Nanobody design against a DUF4265 domain-containing protein

The surface that the nanobody covered on its target, a DUF4265 domain-containing protein from Roseburia, consisted mainly of several strands and a short helical stretch. A tryptophan and a valine lay among acidic side chains on the strands, while the helical stretch presented a glutamate, an asparagine and an alanine. All structures and binding effects described here came from computation rather than measurement.

Target sequence: MKQQSKPKKSKKENNHMPGDWLYFAPENVTVRHIFDVLTNANDDTITASYEVEIWENAGVLEVGLSDGATLDIEQTEIPAKDEITAAFAKEHGCECVFLVTIKPEEFDIAKNAMQKIVASLGGLFCGDTEDFTPVL

Starting nanobody: EVQLVESGGGLVQPGGSLRLSCAASGYPFSELELGWYRQAPGKGREFVAAIKTDGKTKYADSVKGRFTISRDNSKNTVYLQMNSLRAEDTAVYYCAAGRPGDPGFAYWGQGTQVTVSS

Computed backbone of the complex, before any changes:
Amino acid sequence: MKQQSKPKKSKKENNHMPGDWLYFAPENVTVRHIFDVLTNANDDTITASYEVEIWENAGVLEVGLSDGATLDIEQTEIPAKDEITAAFAKEHGCECVFLVTIKPEEFDIAKNAMQKIVASLGGLFCGDTEDFTPVL
Amino acid sequence: EVQLVESGGGLVQPGGSLRLSCAASGYPFSELELGWYRQAPGKGREFVAAIKTDGKTKYADSVKGRFTISRDNSKNTVYLQMNSLRAEDTAVYYCAAGRPGDPGFAYWGQGTQVTVSS
């Protein structure tokens, strides 16, 4: 079975928000589950301003945010040689990993969507950095 | 059974352009979602671009603005126009196809080599 590889982690300077994030999720979370969270009309905490495009074949979710900002979520795999990331996922009871991309200057706009995903599906968002910081 | 055949790969200098083609057969082409992936030696397969049946497109950030995916349903062919090529674009490029709503692309070509070197 073919798998997309995770890009190499970048070094992070103190006090800079990363542009690349990871979402570590519990077992069996998919882009469809995330889509359903963000588009749930019965959830008073979600605005209708999310324009969400799902790419189930590619395992990708494009989230249109306010002011033209976007949040991209891509299902990926922890590389076999990346024991540090694998240990971090296991420590937090997480089995699925998603690469999450937002322009750093757009982070505040994306934060509500990210927090809603965690509130509904569990897991955590963290910077794709050597020490997985910051944690959201 | 869906069959996918890539062509158009080759050797090109940095800054150059190539156009990849992928001819599909064995299923109604207009009902397929199509994508391009690439794999450099020693690395896993990486998403490059996808196009839905309605023409919507998605690109990896590393190629956005330089690569264009398109489809021609009259020719049962998906294309990847690659401009401003860089050494890191060197890889085997694979065409992929799947039905809308299915998780994962089920059908893959054999790949075409793209090499970017001075």
């Amino acid at each position: 079975m073919k798998q997309q590889s995770k890009p190499k982690k970048s070094k992070k300077e103190n006090n800079h928000m990363p542009g690349d994030w990871l979402y570590f999720a519990p077992e069996n979370v998919t882009v469809r589950h995330i889509f359903d969270v963000l588009t749930n009309a019965n959830d008073d905490t979600i605005t209708a301003s999310y324009e969400v495009e799902i790419w189930e074949n590619a395992g990708v979710l494009e989230v249109g945010l306010s002011d033209g900002a976007t949040l991209d979520i891509e299902q990926t795999e922890i590389p076999a040689k990346d024991e540090i990331t694998a240990a971090f996922a296991k420590e937090h009871g997480c089995e699925c990993v998603f690469l999450v991309t937002i322009k750093p200057e757009e982070f505040d706009i994306a934060k509500n969507a990210m927090q809603k995903i965690v509130a509904s599906l569990g897991g955590l968002f963290c910077g794709d950095t050597e020490d997985f910081t910051p944690v959201l | 059974e869906v069959q996918l055949v890539e062509s158009g790969g080759g050797l090109v200098q940095p800054g150059g352009s190539l156009r990849l083609s992928c001819a599909a057969s064995g299923y109604p082409f207009s009902e397929l979602e199509l994508g391009w992936y690439r794999q450099a030696p020693g690395k896993g397969r990486e998403f490059v671009a996808a196009i839905k049946t309605d023409g919507k497109t998605k690109y990896a950030d590393s190629v956005k603005g330089r690569f264009t995916i398109s489809r021609d349903n009259s020719k049962n062919t998906v294309y990847l126009q690659m401009n401003s090529l860089r050494a890191e674009d060197t890889a085997v490029y694979y065409c992929a196809a799947g039905r809308p709503g299915d998780p994962g692309f089920a059908y893959w070509g054999q790949g075409t080599q793209v090499t970017v070197s001075s």

Numbering runs sequentially along each chain and follows no antibody scheme. At the start, the binder's CDR2 loop lay over the strands around target W55, forming salt bridges to target E53, E62 and D72. CDR3 met the helical target residues E56, N57 and A58, and the framework touched target A58 and the N-terminus. Each variant was built on the running best, initially this starting design, and all swaps were in the binder.

1. G104S/F105Y changed CDR3, where G104 made backbone hydrogen bonds with target E56 and N57, and F105 made one with N57 while resting against N57 and A58. With these swaps introduced, predicted affinity rose, and the variant became the running best. Y105 kept the ring contacts, but S104 only grazed the target, and both positions lost their backbone bonds. The contacts did not explain the gain.

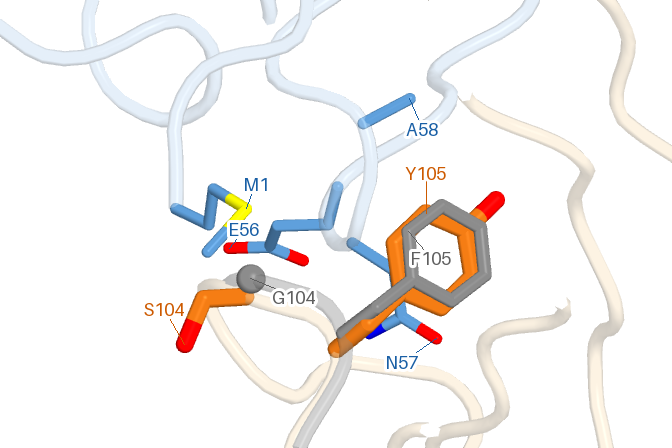
G104S/F105Y, with old side chains in gray, new ones in orange, and target M1, E56, N57 and A58 in blue. Dashes in these pictures mark polar contacts in a single prediction; a bond that most other predictions lack is treated as absent in the text.

2. S104D/Y105L replaced the serine skimming target E56 and N57 and the ring lying on N57 and A58. This binder was expected to bind far less avidly than the running best. Neither new residue held a steady contact, the binder shifted, and its D102 lost a backbone bond to target N57. Leucine may have been a poor substitute for a flat ring, and target E56 may have repelled the aspartate.

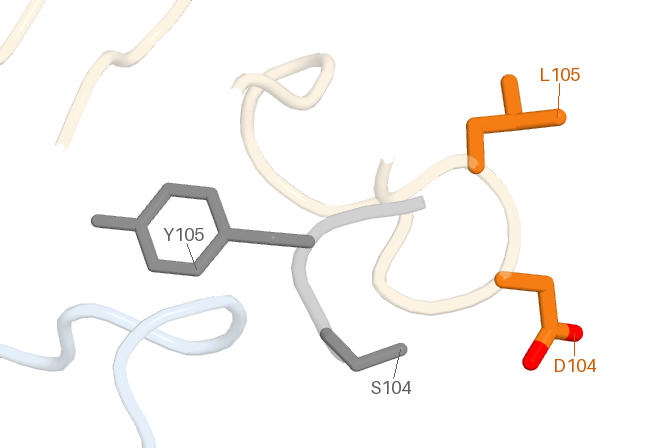
S104D/Y105L, with the old binder laid onto the new pose and no target residue near enough to draw.

3. G101S/D102P altered a CDR3 glycine that brushed target E56 and N57, and an aspartate whose backbone hydrogen-bonded to N57. For predicted binding, the pair was very harmful. The binder could no longer be placed reliably on the target. Proline lacks an amide hydrogen and serine is less flexible than glycine, so either might have disrupted the loop.

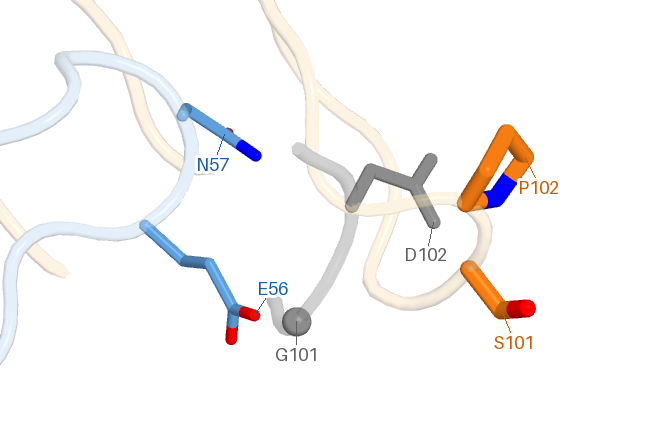
G101S/D102P overlaid on the earlier pose, beside target E56 and N57.

4. P103S/Y105E exchanged a proline in light contact with target E56 and N57, along with the tyrosine on N57 and A58. The prediction put this variant far behind the running best. No dependable complex emerged. Trading a ring for a negative charge beside an acidic surface was a plausible cause, although losing proline could also have loosened CDR3.

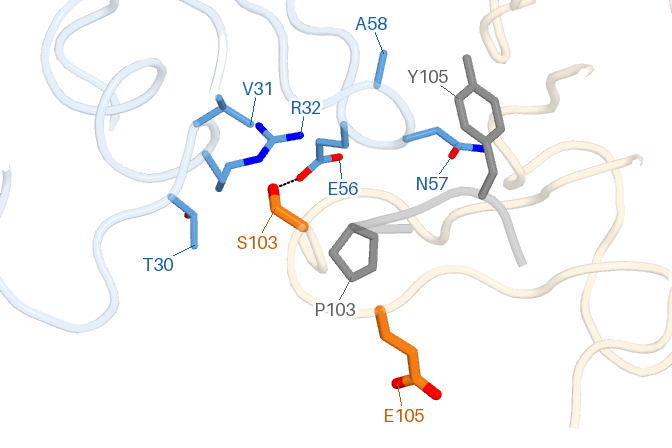
P103S/Y105E near target R32, E56, N57 and A58.

5. K58R/Y105E combined the same swap of the tyrosine on target N57 and A58 with one in CDR2, where K58 lay against target W55, V60 and E62 and formed salt bridges with E62 and D72. With both introduced, computed affinity fell sharply. The binding arrangement was uncertain. Suspicion fell on the recurring Y105E, and arginine could not be judged separately.

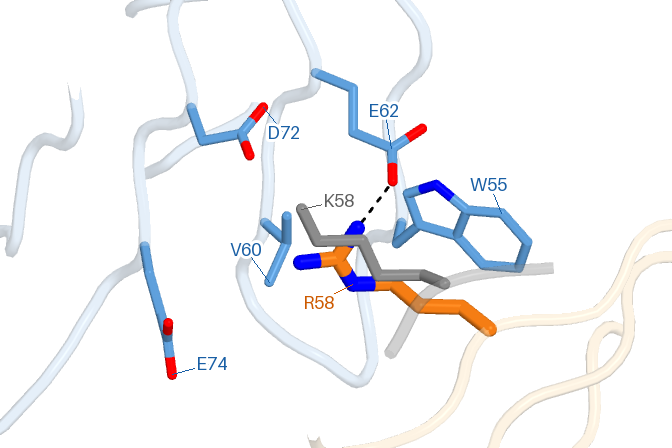
K58R among target W55, V60, E62, D72 and E74.

6. P103N/S104T changed two CDR3 residues that only grazed target E56 and N57. The resulting binder was predicted to bind less avidly than the running best. Both new residues, and binder E33, hydrogen-bonded to target N57, but binder R99 and D102 each lost a backbone bond to it, and binder K56 left target W55. The new bonds apparently did not repay those losses.

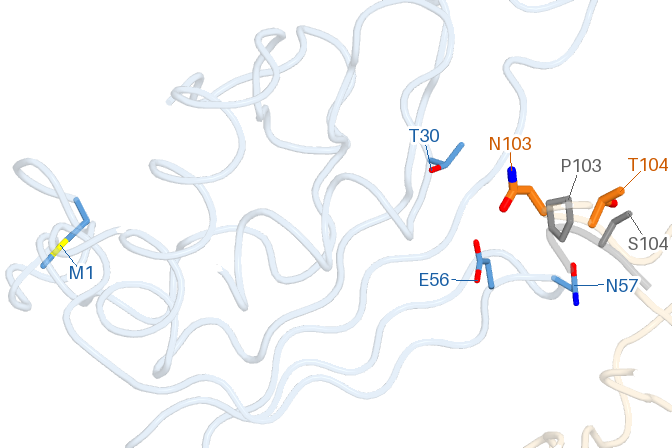
P103N/S104T with target M1, T30, E56 and N57.

7. I51T/S104T replaced a CDR2 isoleucine at the fringe of target W55 and the serine beside E56 and N57. For modelled binding, the combination was harmful. T51 remained peripheral, while T104 again bonded to target N57 and binder R99 and D102 again lost bonds to it. The repetition suggested that branched threonine rearranged the loop.

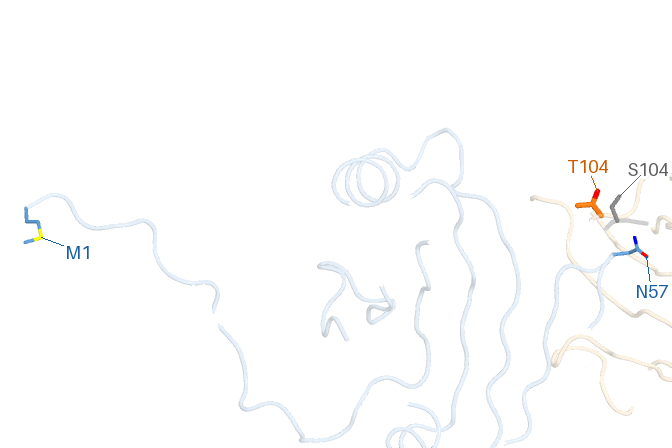
S104T beside target M1 and N57.

8. D102S/Y105N removed the aspartate whose backbone held target N57 and the ring covering N57 and A58. If tested, this variant would be expected to trail the running best by a wide margin. It had no trustworthy placement on the target. Asparagine probably could not supply the ring's broad surface, though the serine may have contributed.

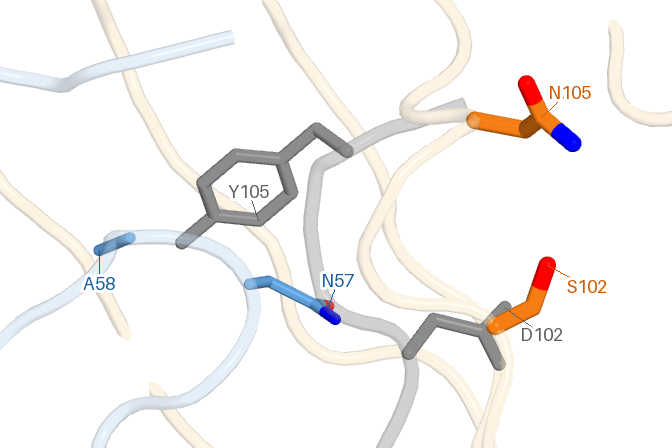
D102S/Y105N overlaid on the earlier pose, with target N57 and A58.

9. T57A/S104W changed two marginal contacts, T57 by target W55 and S104 by E56 and N57. With these swaps in place, predicted affinity dropped steeply. A57 stayed marginal, but W104 reached target G59, Q75 and T76 in a shifted complex. Despite new hydrogen bonds elsewhere, binder R99 and D102 lost theirs to target N57, suggesting that the bulky indole displaced CDR3.

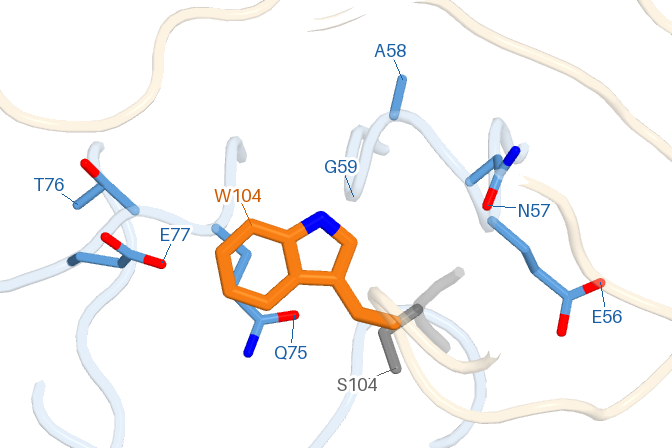
S104W with target N57, G59, Q75 and T76, the old binder laid onto the new pose.

10. E33D/K58M shortened a CDR1 acid that brushed target N57 and replaced the lysine that lay on W55, V60 and E62 and paired with E62 and D72. This binder was predicted to bind more avidly than the running best, and it took over that role. D33 still scarcely met the target, while M58 kept the packing without the salt bridges. Nonpolar contact therefore seemed more important than charge at position 58, although the gain could have come from either swap.

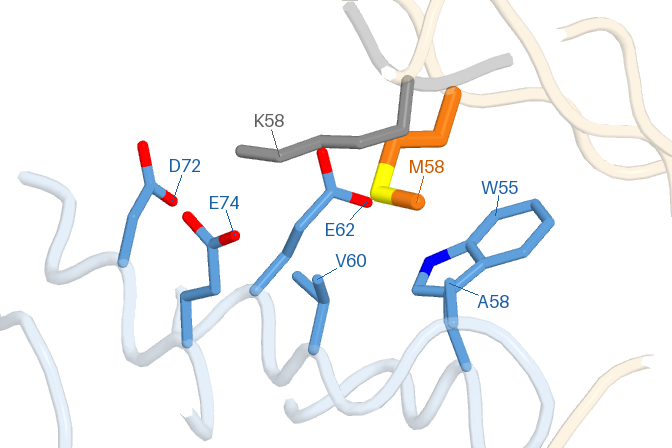
K58M among target W55, V60, E62 and D72.

11. D33G/G101S altered residues that lightly touched target N57 and E56, respectively. For computed binding, the pair was severely harmful. No reliable complex was obtained. Such faint contacts could not account for the loss, but adding one glycine and removing another might have changed the loops' shapes.

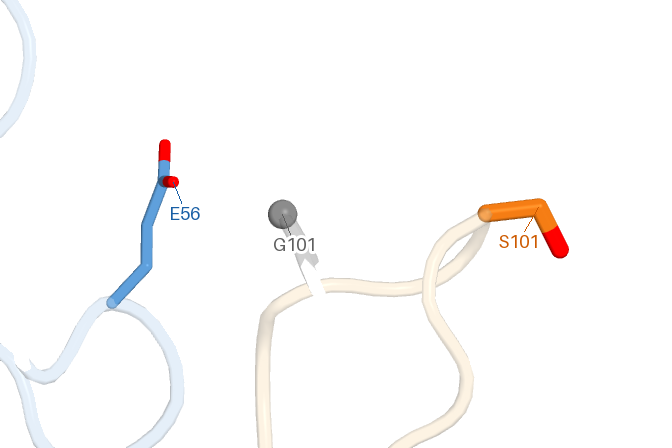
G101S overlaid on the earlier pose, near target E56.

12. D33S/I51L exchanged the aspartate at the edge of target N57 and the isoleucine at the edge of W55. It came out far behind the running best in predicted binding. Its position on the target was unresolved, so contacts offered no explanation. Either original residue might have supported the binder's own structure.

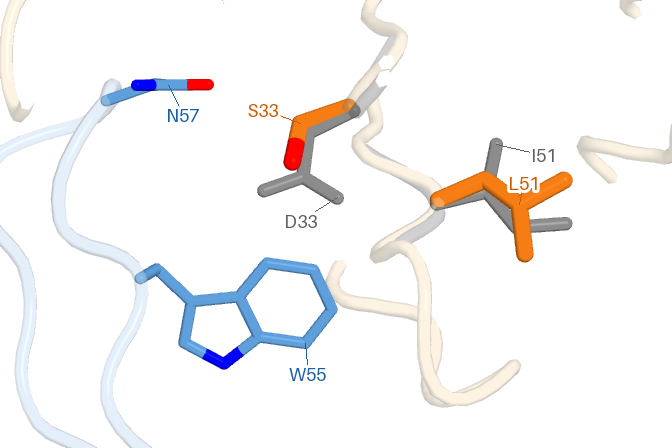
D33S/I51L overlaid on the earlier pose, with target W55 and N57.

13. R99S/G101K replaced the CDR3 arginine whose backbone bonded to target N57 and the glycine skimming E56. With these introduced, modelled affinity fell a long way. The binder found no convincing placement, even though lysine might seem suited to a nearby glutamate. Loop geometry may have mattered more than charge matching.

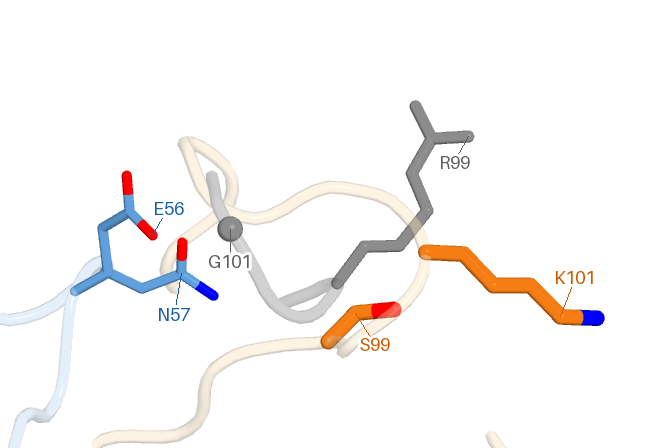
R99S/G101K beside target E56 and N57.

14. P28I/M58V changed a CDR1 proline with no lasting target contact and the methionine on target W55, V60 and E62. The variant was expected to bind more avidly than the running best and was carried forward. I28 made no steady contact, and V58 touched target W55 and V60. The binder shifted, its K56 losing packing against W55 while framework F47 settled onto target A58, V60 and E74. The shorter valine may have let the framework approach, though an indirect effect of I28 remained possible.

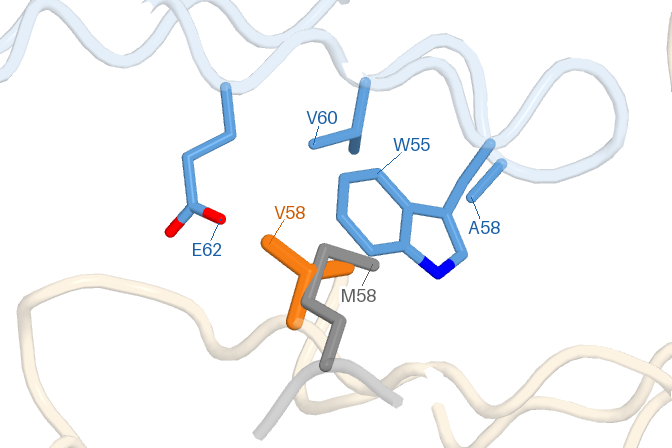
M58V with target W55, A58, V60 and E62.

15. V58L/Y105S enlarged the residue on target W55 and V60 and removed the ring on N57 and A58. For predicted binding, this was strongly detrimental. The complex could not be modelled with confidence. Since position 58 had accepted both methionine and valine, the missing ring was the likelier cause.

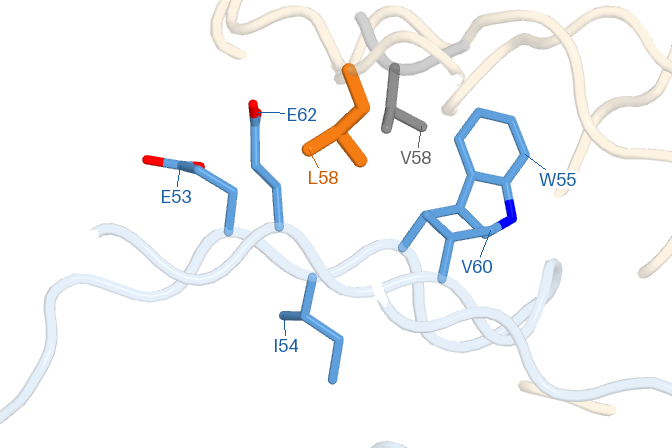
V58L near target E53, W55, V60 and E62.

16. D33L/R99N replaced two neighbours of target N57, the aspartate that grazed it and the arginine whose backbone bonded to it. In a test, this variant would be expected to finish far behind the running best. No credible binding arrangement was found. As with earlier swaps that removed either charge, the loops around target N57 may have lost their organization.

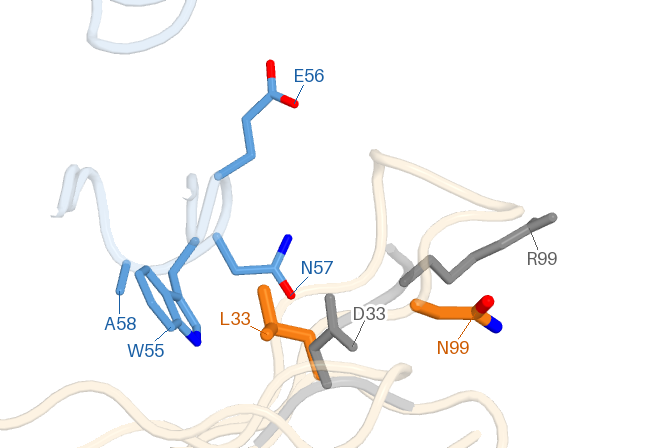
D33L/R99N overlaid on the earlier pose, with target W55, E56, N57 and A58.

The best design overall was variant 14, which carried P28I/E33D/K58V/G104S/F105Y relative to the start. Its predicted binding was far better than that of the starting nanobody, and its interface was modelled with moderate confidence.

Final nanobody: EVQLVESGGGLVQPGGSLRLSCAASGYIFSELDLGWYRQAPGKGREFVAAIKTDGKTVYADSVKGRFTISRDNSKNTVYLQMNSLRAEDTAVYYCAAGRPGDPSYAYWGQGTQVTVSS

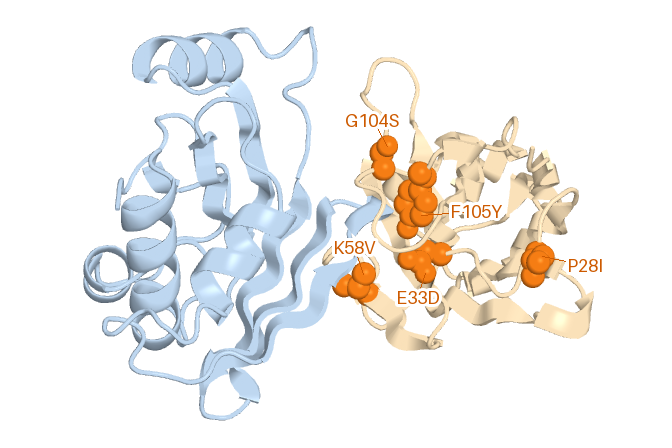
The whole final complex, with the target in pale blue, the binder in pale orange and side chains that differ from the start as orange spheres.

On the target's strands, the predictions favored a nonpolar centre with positive charges around it. Binder A50, K52 and V58 covered target W55, and V58 and the aromatic F47 covered target V60. Binder K52 and K56 paired with target E53, and K64 with target D72, whereas position 58 needed no charge. Of these positions only 58 was varied, so the roles of the others rested on modelled contacts alone.

At the helical stretch, the predictions favored an aromatic residue at binder position 105, a small serine at 104, an acid at 33, and a CDR3 that kept R99, G101, D102 and P103, with the backbones of 99 and 102 bonded to target N57. They disfavored variants that removed the ring at 105, put a branched, bulky or acidic residue at 104, or traded those backbone bonds for new contacts. Because swaps always came in pairs, each single-position preference remained an inference.